# Nanobody substitutions against dipicolinate synthase

A glutamate, met by both a histidine and an arginine of the starting nanobody, marked the site on this target, dipicolinate synthase from Gammaproteobacteria. It lay on an acidic helix, with a loop and the target's tail nearby.

Target sequence: MANPPTEELTILRWPEVSKRTGYKSKSHVEQLEKKGLFPPSVKIGSRAKGWVSVEITEWIQERIAESRGKMGDAA

Starting nanobody: QVQLVETGGGSVQAGDSLTLSCAASERISSIHRMGWYRQVPGKEREPVAALYVLTDGTNYADSVEGRFTISRDNAKNTMYLRMSSLKPEDTAVYYCAAHVRLGPLEFKKYWGQGTQVTVSS

Here is the predicted structure of the unmutated complex.
């Protein structure tokens, strides 16, 4: 087997983002986005938006690493 | 190991523009996220702008949206923060940062030494 599969770039809509991140409030996540604490949404039409799957995955992984002491600051 | 060097800080008047530069010792295309933070004495560093390198996605703090623009030049291995319509409340030490994945669940954030921006009314 080659290396683990590379995650495909897909656009996730809010229900999937909610399911993956555990956040239940879209407005709370949008507030985090405006503070630079959540990946930016991508407009996918005049009234639709989503989030990039790889960036959501990386955000989740960062939260896990931080919780488990695997997030360090370099000088 | 990533080293970051900020330049471009200085003193300006309210309403002026200023561009900060952040030169990186590693290729920016190899870093998954970069950004700018700022710190006022007595407060914690706060995020100002972020750049997601894979997609060129950006986000900004509400206080700077519409006035600041983050960008990069891969050929010069440099990230920029163009600041316009500066206000006295933008006065701070500005730091660039690189968020580097060291493993599946291990990350490290590298910081520059900071550059002072002072905006007089």
């Amino acid at each position: 087997m080659a290396n683990p599969p590379t995650e495909e770039l897909t656009i996730l809509r809010w229900p999937e983002v909610s399911k993956r991140t555990g956040y239940k409030s879209k407005s709370h996540v949008e507030q985090l986005e405006k503070k630079g604490l959540f990946p930016p949404s991508v407009k996918i039409g005049s009234r639709a938006k989503g989030w990039v799957s790889v960036e959501i995955t990386e955000w989740i992984q960062e939260r896990i690493a931080e919780s488990r002491g695997k997030m360090g600051d370099a000088a | 190991q990533v080293q970051l060097v900020e330049t471009g800080g200085g003193s300006v008047q309210a309403g002026d523009s200023l561009t900060l530069s952040c030169a990186a010792s590693e290729r920016i295309s190899s870093i998954h996220r970069m950004g700018w933070y700022r710190q006022v004495p007595g407060k914690e560093r706060e995020p100002v702008a972020a750049l997601y390198v894979l997609t060129d996605g950006t986000n900004y703090a509400d206080s700077v949206e519409g006035r600041f623009t983050i960008s990069r030049d891969n050929a010069k291995n440099t990230m920029y923060l163009r600041m316009s319509s500066l206000k006295p409340e933008d006065t701070a030490v500005y730091y660039c940062a690189a968020h580097v994945r060291l493993g599946p669940l291990e990350f490290k954030k590298y910081w520059g030494q900071g550059t002072q921006v002072t905006v007089s009314s």

All structures, and all judgments of whether binding rose, fell or held, were computed rather than measured. Numbering is sequential along each chain rather than by an antibody scheme.

## Threonine 58 to serine, arginine 101 to glycine

In predicted binding, threonine 58 to serine with arginine 101 to glycine was a step backward from the starting design. In CDR3, Arg101 had formed a salt bridge with target Glu58 and a hydrogen bond to Gln61, while Thr58 in CDR2 only grazed target Pro40. The mutant could not be placed reliably. Losing the arginine's bonds may have mattered, but neither substitution was tested alone.

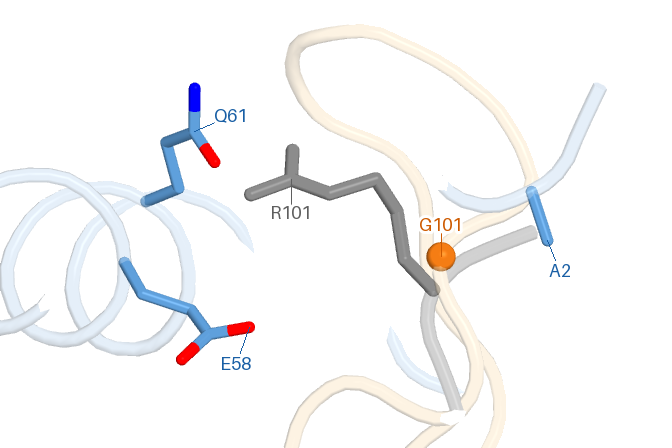
Arginine 101 to glycine, with the old side chain gray, the new residue orange, and target Glu58 and Gln61 blue. The close-ups each come from a single predicted structure, whose polar contacts are dashed; the text counts only contacts that most of the models share.

## Phenylalanine 107 to arginine

The phenylalanine 107 to arginine mutant was predicted to bind on par with the running best and was not kept. This CDR3 ring had rested against target Gln61, Glu62, Ala65 and Met71. Arginine retained the Met71 contact and backbone hydrogen bonds to target Lys70 and Gly72, adding bonds to Glu58 and Gln61. These perhaps offset the lost ring packing and binder Arg101's lost bond to Gln61.

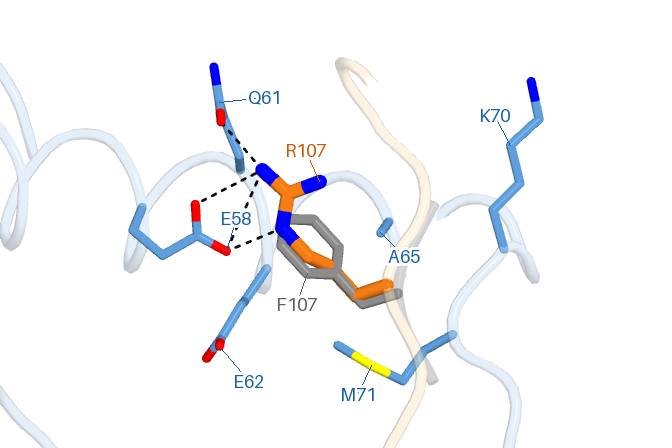
Phenylalanine 107 to arginine, near target Glu58, Gln61 and Met71.

## Asparagine 59 to tyrosine, lysine 108 to leucine

Together, asparagine 59 to tyrosine and lysine 108 to leucine boosted predicted binding, and both were carried forward. In CDR2, Tyr59 exchanged a hydrogen bond to target Phe38's backbone for one to Lys34's and lay against Lys34, Lys35 and Gly36, while binder Asp62 lost Lys34. In CDR3, Leu108 extended contact from target Ala74 to Gly72 and Asp73. Broader packing at either position could explain the gain.

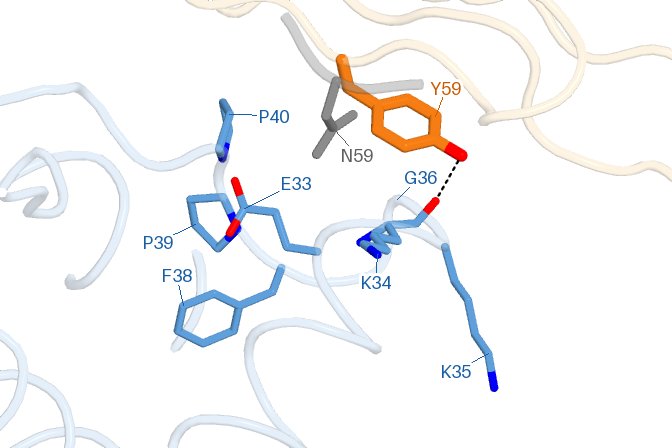
Asparagine 59 to tyrosine, near target Lys34, Gly36 and Phe38.

## Tyrosine 52 to arginine

The computed effect of tyrosine 52 to arginine was improved target engagement, making this mutant the running best. The CDR2 tyrosine had touched target Pro40 and Glu55. Arginine kept the Glu55 contact and formed salt bridges with Glu58 and Glu62, suggesting that a long, positive side chain suited the acidic helix. Binder Leu54 and Thr55 also gained contact with target Val54.

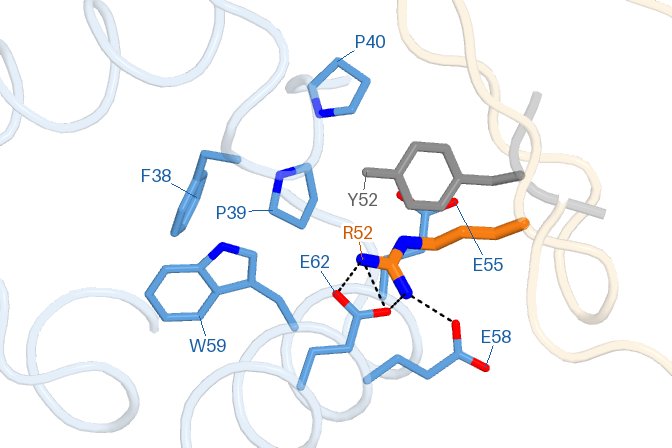
Tyrosine 52 to arginine, near target Glu55, Glu58 and Glu62.

## Threonine 55 to phenylalanine, leucine 105 to tyrosine

In modelled binding, threonine 55 to phenylalanine with leucine 105 to tyrosine was a large step backward. Thr55 in CDR2 had hydrogen-bonded to target Glu55, and Leu105 in CDR3 had leaned on target Gln61 and Ile64. No dependable pose emerged. Phenylalanine could not supply that hydrogen bond, and either ring may have crowded the interface.

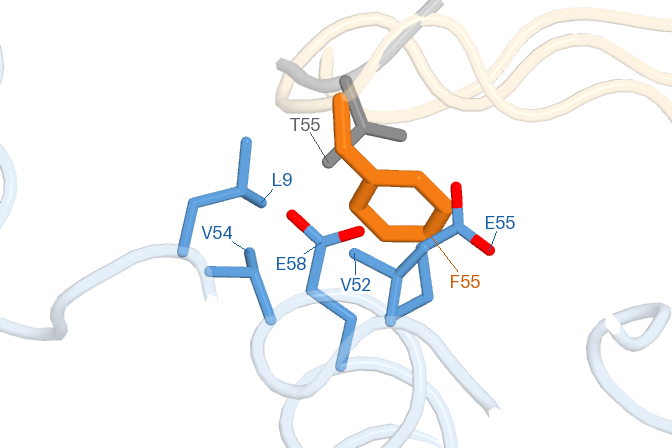
Threonine 55 to phenylalanine, overlaid on the earlier pose near target Val54 and Glu55.

## Tyrosine 59 to arginine

The tyrosine 59 to arginine mutant had weaker predicted binding than the running best. Tyr59, whose placement varied between models, here lay across target Gly36, Phe38, Pro39 and Pro40. Arginine bonded to target Glu33's backbone but lost Phe38 and Pro39, so a flat ring seemed to fit this loop better.

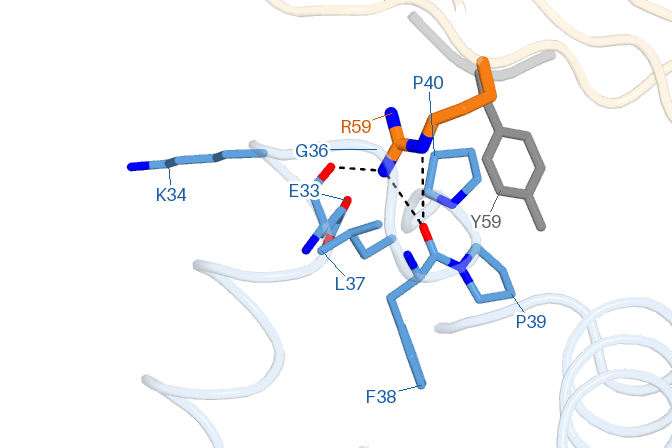
Tyrosine 59 to arginine, near target Glu33, Gly36 and Pro40.

## Tyrosine 59 to asparagine

Reverting tyrosine 59 to asparagine reduced predicted binding. Asparagine bonded to target Gly36's backbone but, of the ring's packing, kept only Pro40. Because binder Leu108 remained, this mutant indicated that the tyrosine itself contributed.

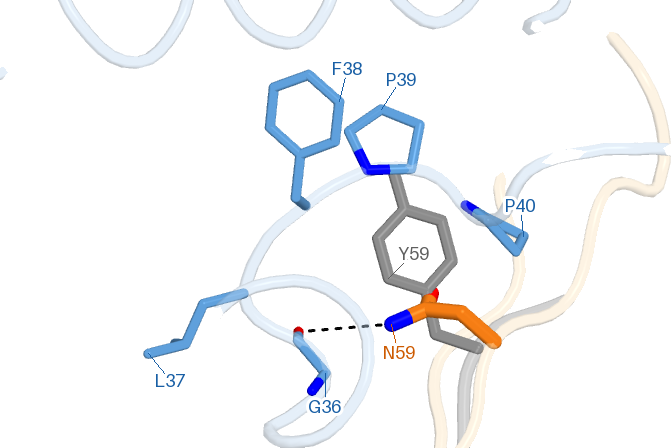
Tyrosine 59 to asparagine, near target Gly36 and Pro40.

## Threonine 55 to asparagine

The predicted effect of threonine 55 to asparagine was sharply reduced engagement. Threonine had nestled against target Val54 and Glu55 while hydrogen-bonding to the latter, and the mutant found no convincing placement. Polarity alone was apparently insufficient, and threonine's compact, branched shape may have mattered.

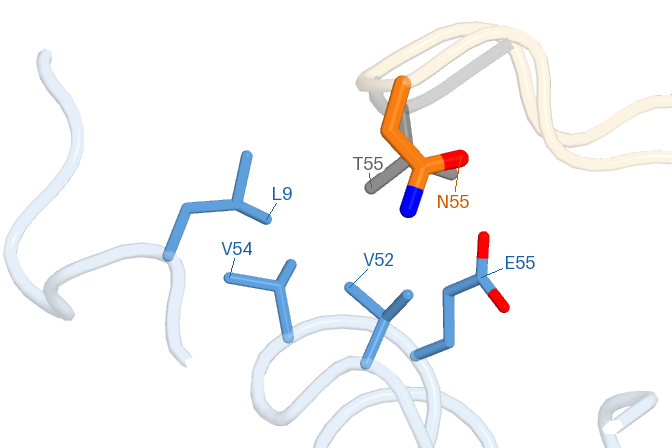
Threonine 55 to asparagine, overlaid on the earlier pose near target Val54 and Glu55.

## Leucine 54 to glutamine

In predicted binding, leucine 54 to glutamine was an improvement over the running best, and it was kept. Both versions of this CDR2 residue touched target Val54, so the contacts did not explain the gain.

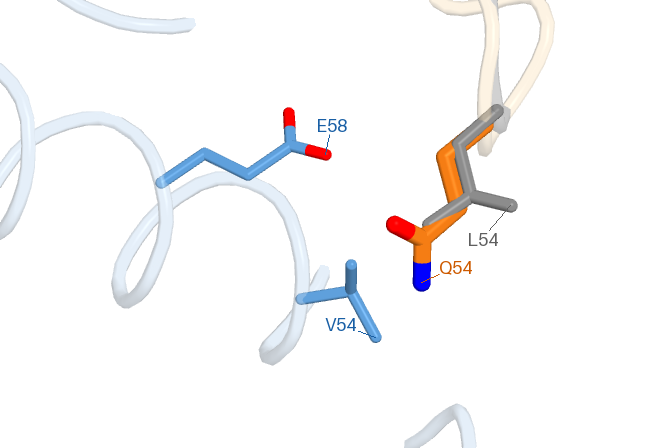
Leucine 54 to glutamine, near target Val54 and Glu58.

## Threonine 58 to phenylalanine

The threonine 58 to phenylalanine mutant was computed to bind more weakly than the running best. Either residue only brushed target Pro40. Binder Tyr59, however, shifted from target Lys34 and Lys35 to Pro40, and framework residues gained contacts, so the cost may have been indirect.

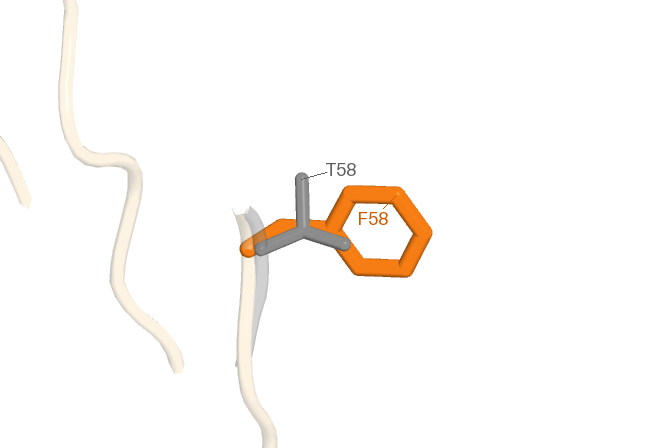
Threonine 58 to phenylalanine, with no target residue close enough to draw.

## Tyrosine 59 to arginine, tyrosine 110 to phenylalanine

Combining tyrosine 59 to arginine with tyrosine 110 to phenylalanine greatly reduced predicted binding. Tyr59 had engaged target Lys34, Lys35 and Gly36, and Tyr110 in CDR3 had touched target Ala74. The mutant's pose was uncertain. Arg59 was the likelier cause, having already fared worse alone.

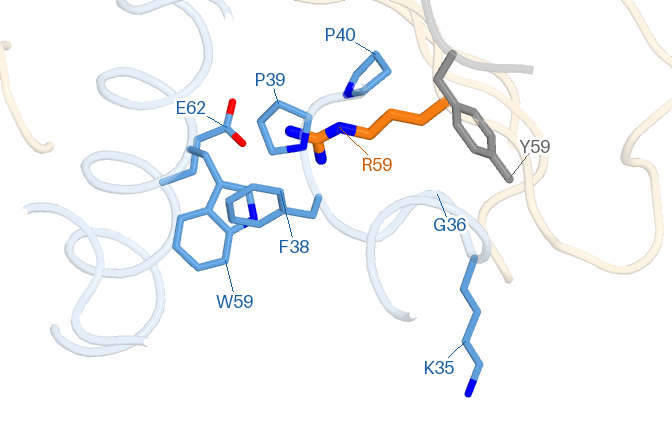
Tyrosine 59 to arginine, near target Lys35, Gly36 and Phe38.

## Arginine 33 to tyrosine, leucine 105 to glycine

The modelled effect of arginine 33 to tyrosine with leucine 105 to glycine was far poorer engagement. The pair removed both the CDR1 charge that had paired with target Glu62 and the side chain covering target Gln61 and Ile64. Either loss could explain why no reliable complex appeared.

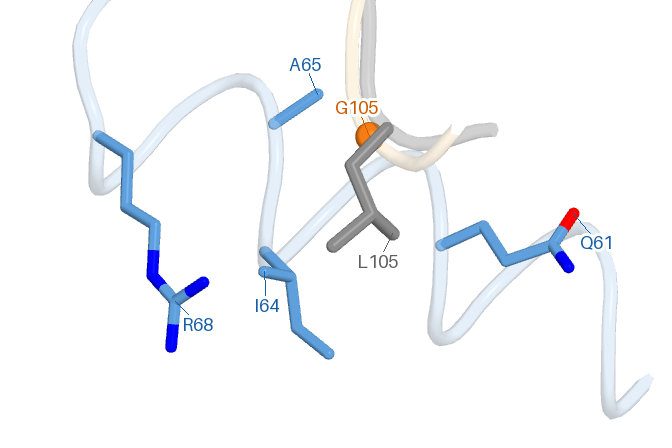
Leucine 105 to glycine, overlaid on the earlier pose near target Gln61 and Ile64.

## Proline 104 to leucine, tyrosine 110 to phenylalanine

In predicted binding, proline 104 to leucine with tyrosine 110 to phenylalanine was neither a gain nor a loss, and the running best stood. Position 104 in CDR3 still only skimmed target Gln61. Phe110 met target Ala74 as tyrosine had, suggesting that the hydroxyl was dispensable.

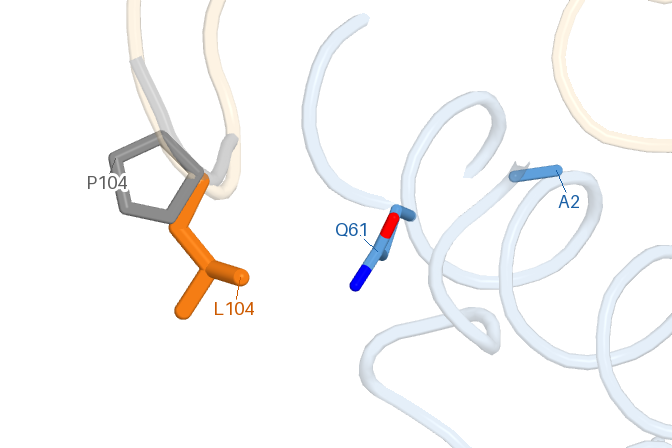
Proline 104 to leucine, near target Ala2 and Gln61.

## Arginine 52 to tyrosine, leucine 108 to tyrosine

The mutant carrying arginine 52 to tyrosine and leucine 108 to tyrosine had much weaker predicted binding. Tyr108 kept leucine's partners, whereas Tyr52 gave up the salt bridges to target Glu58 and Glu62, and binder Gln54 and Thr55 lost target Val54. That pointed to position 52, although the bulkier Tyr108 may have contributed.

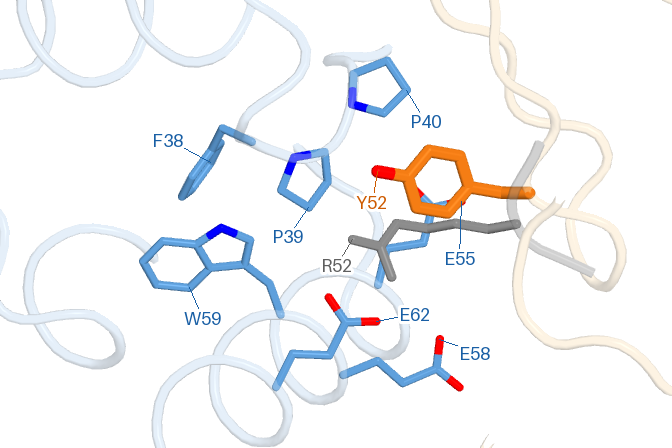
Arginine 52 to tyrosine, near target Pro40, Glu58 and Glu62.

## Arginine 33 to glycine

Changing arginine 33 to glycine cut predicted binding steeply and left no trustworthy pose. Losing the salt bridge to target Glu62 was the probable reason, though glycine might also have loosened CDR1.

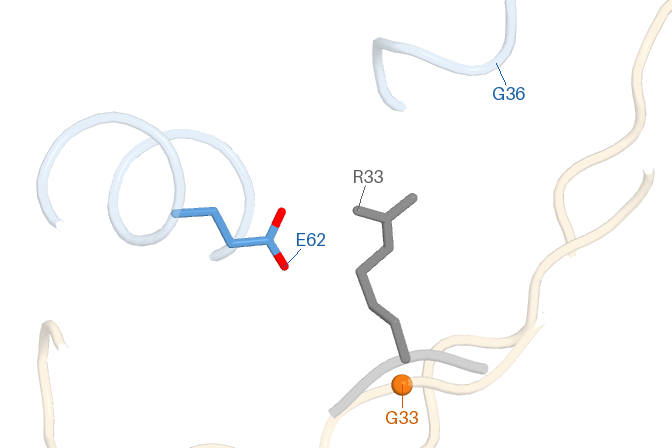
Arginine 33 to glycine, near target Gly36 and Glu62.

## Threonine 55 to tyrosine

The computed effect of threonine 55 to tyrosine was a large drop in engagement. Tyrosine still touched target Val54 but lost both packing and hydrogen bonding with Glu55. Binder Gln54 lost target Val54, and binder Tyr59 moved off target Lys34 and Lys35, as though the larger ring had displaced CDR2.

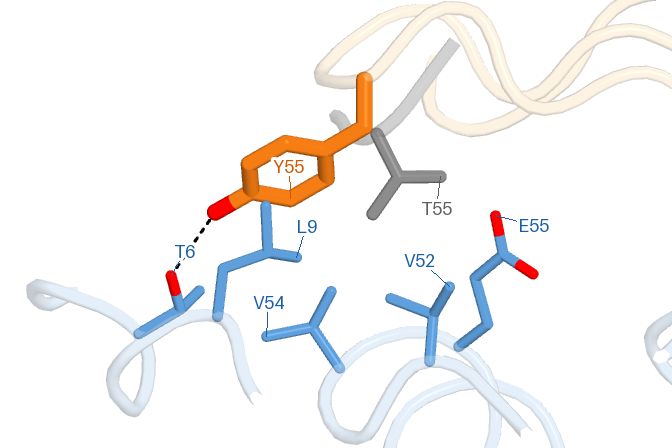
Threonine 55 to tyrosine, near target Val54 and Glu55.

## Leucine 105 to phenylalanine

In expected binding, leucine 105 to phenylalanine was level with the running best, and it was not adopted. Both residues lay against target Gln61 and Ile64, a patch that seemed to accept either hydrophobic shape.

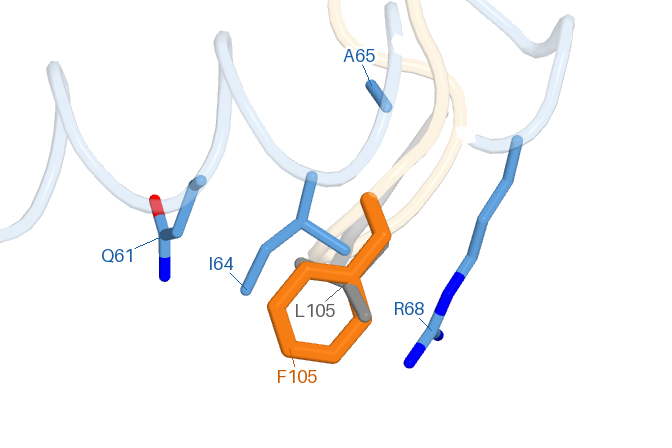
Leucine 105 to phenylalanine, near target Gln61 and Ile64.

## The final design and what the predictions favored

The overall best design carried tyrosine 52 to arginine, leucine 54 to glutamine, asparagine 59 to tyrosine and lysine 108 to leucine. It was predicted to bind far better than the start, with a confidently modelled interface.

Final sequence: QVQLVETGGGSVQAGDSLTLSCAASERISSIHRMGWYRQVPGKEREPVAALRVQTDGTYYADSVEGRFTISRDNAKNTMYLRMSSLKPEDTAVYYCAAHVRLGPLEFLKYWGQGTQVTVSS

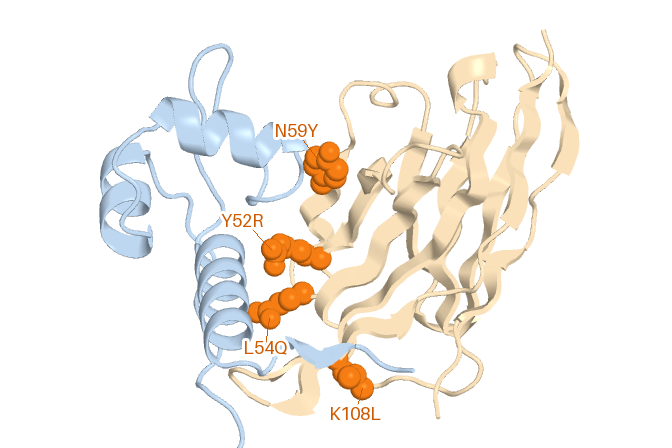
The whole final complex, with the target pale blue, the binder pale orange and the substituted side chains as orange spheres.

The predictions favored positive charge facing the acidic helix, with binder Arg33 on target Glu62 and binder Arg52 on Glu58 and Glu62. Elsewhere in CDR2, they favored glutamine at 54, a small, hydrogen-bonding threonine at 55 and a tyrosine ring at 59 against the target's loop.

CDR3 held the target's tail through backbone hydrogen bonds from positions 107 and 109, with Leu108 packed alongside, and appeared more tolerant. It accepted leucine or phenylalanine at 105, phenylalanine or arginine at 107, and tyrosine or phenylalanine at 110. The predictions argued against removing the binder's arginines at 33, 52 and possibly 101, placing larger side chains at 55 or 58, and trading the ring at 59 for arginine or asparagine.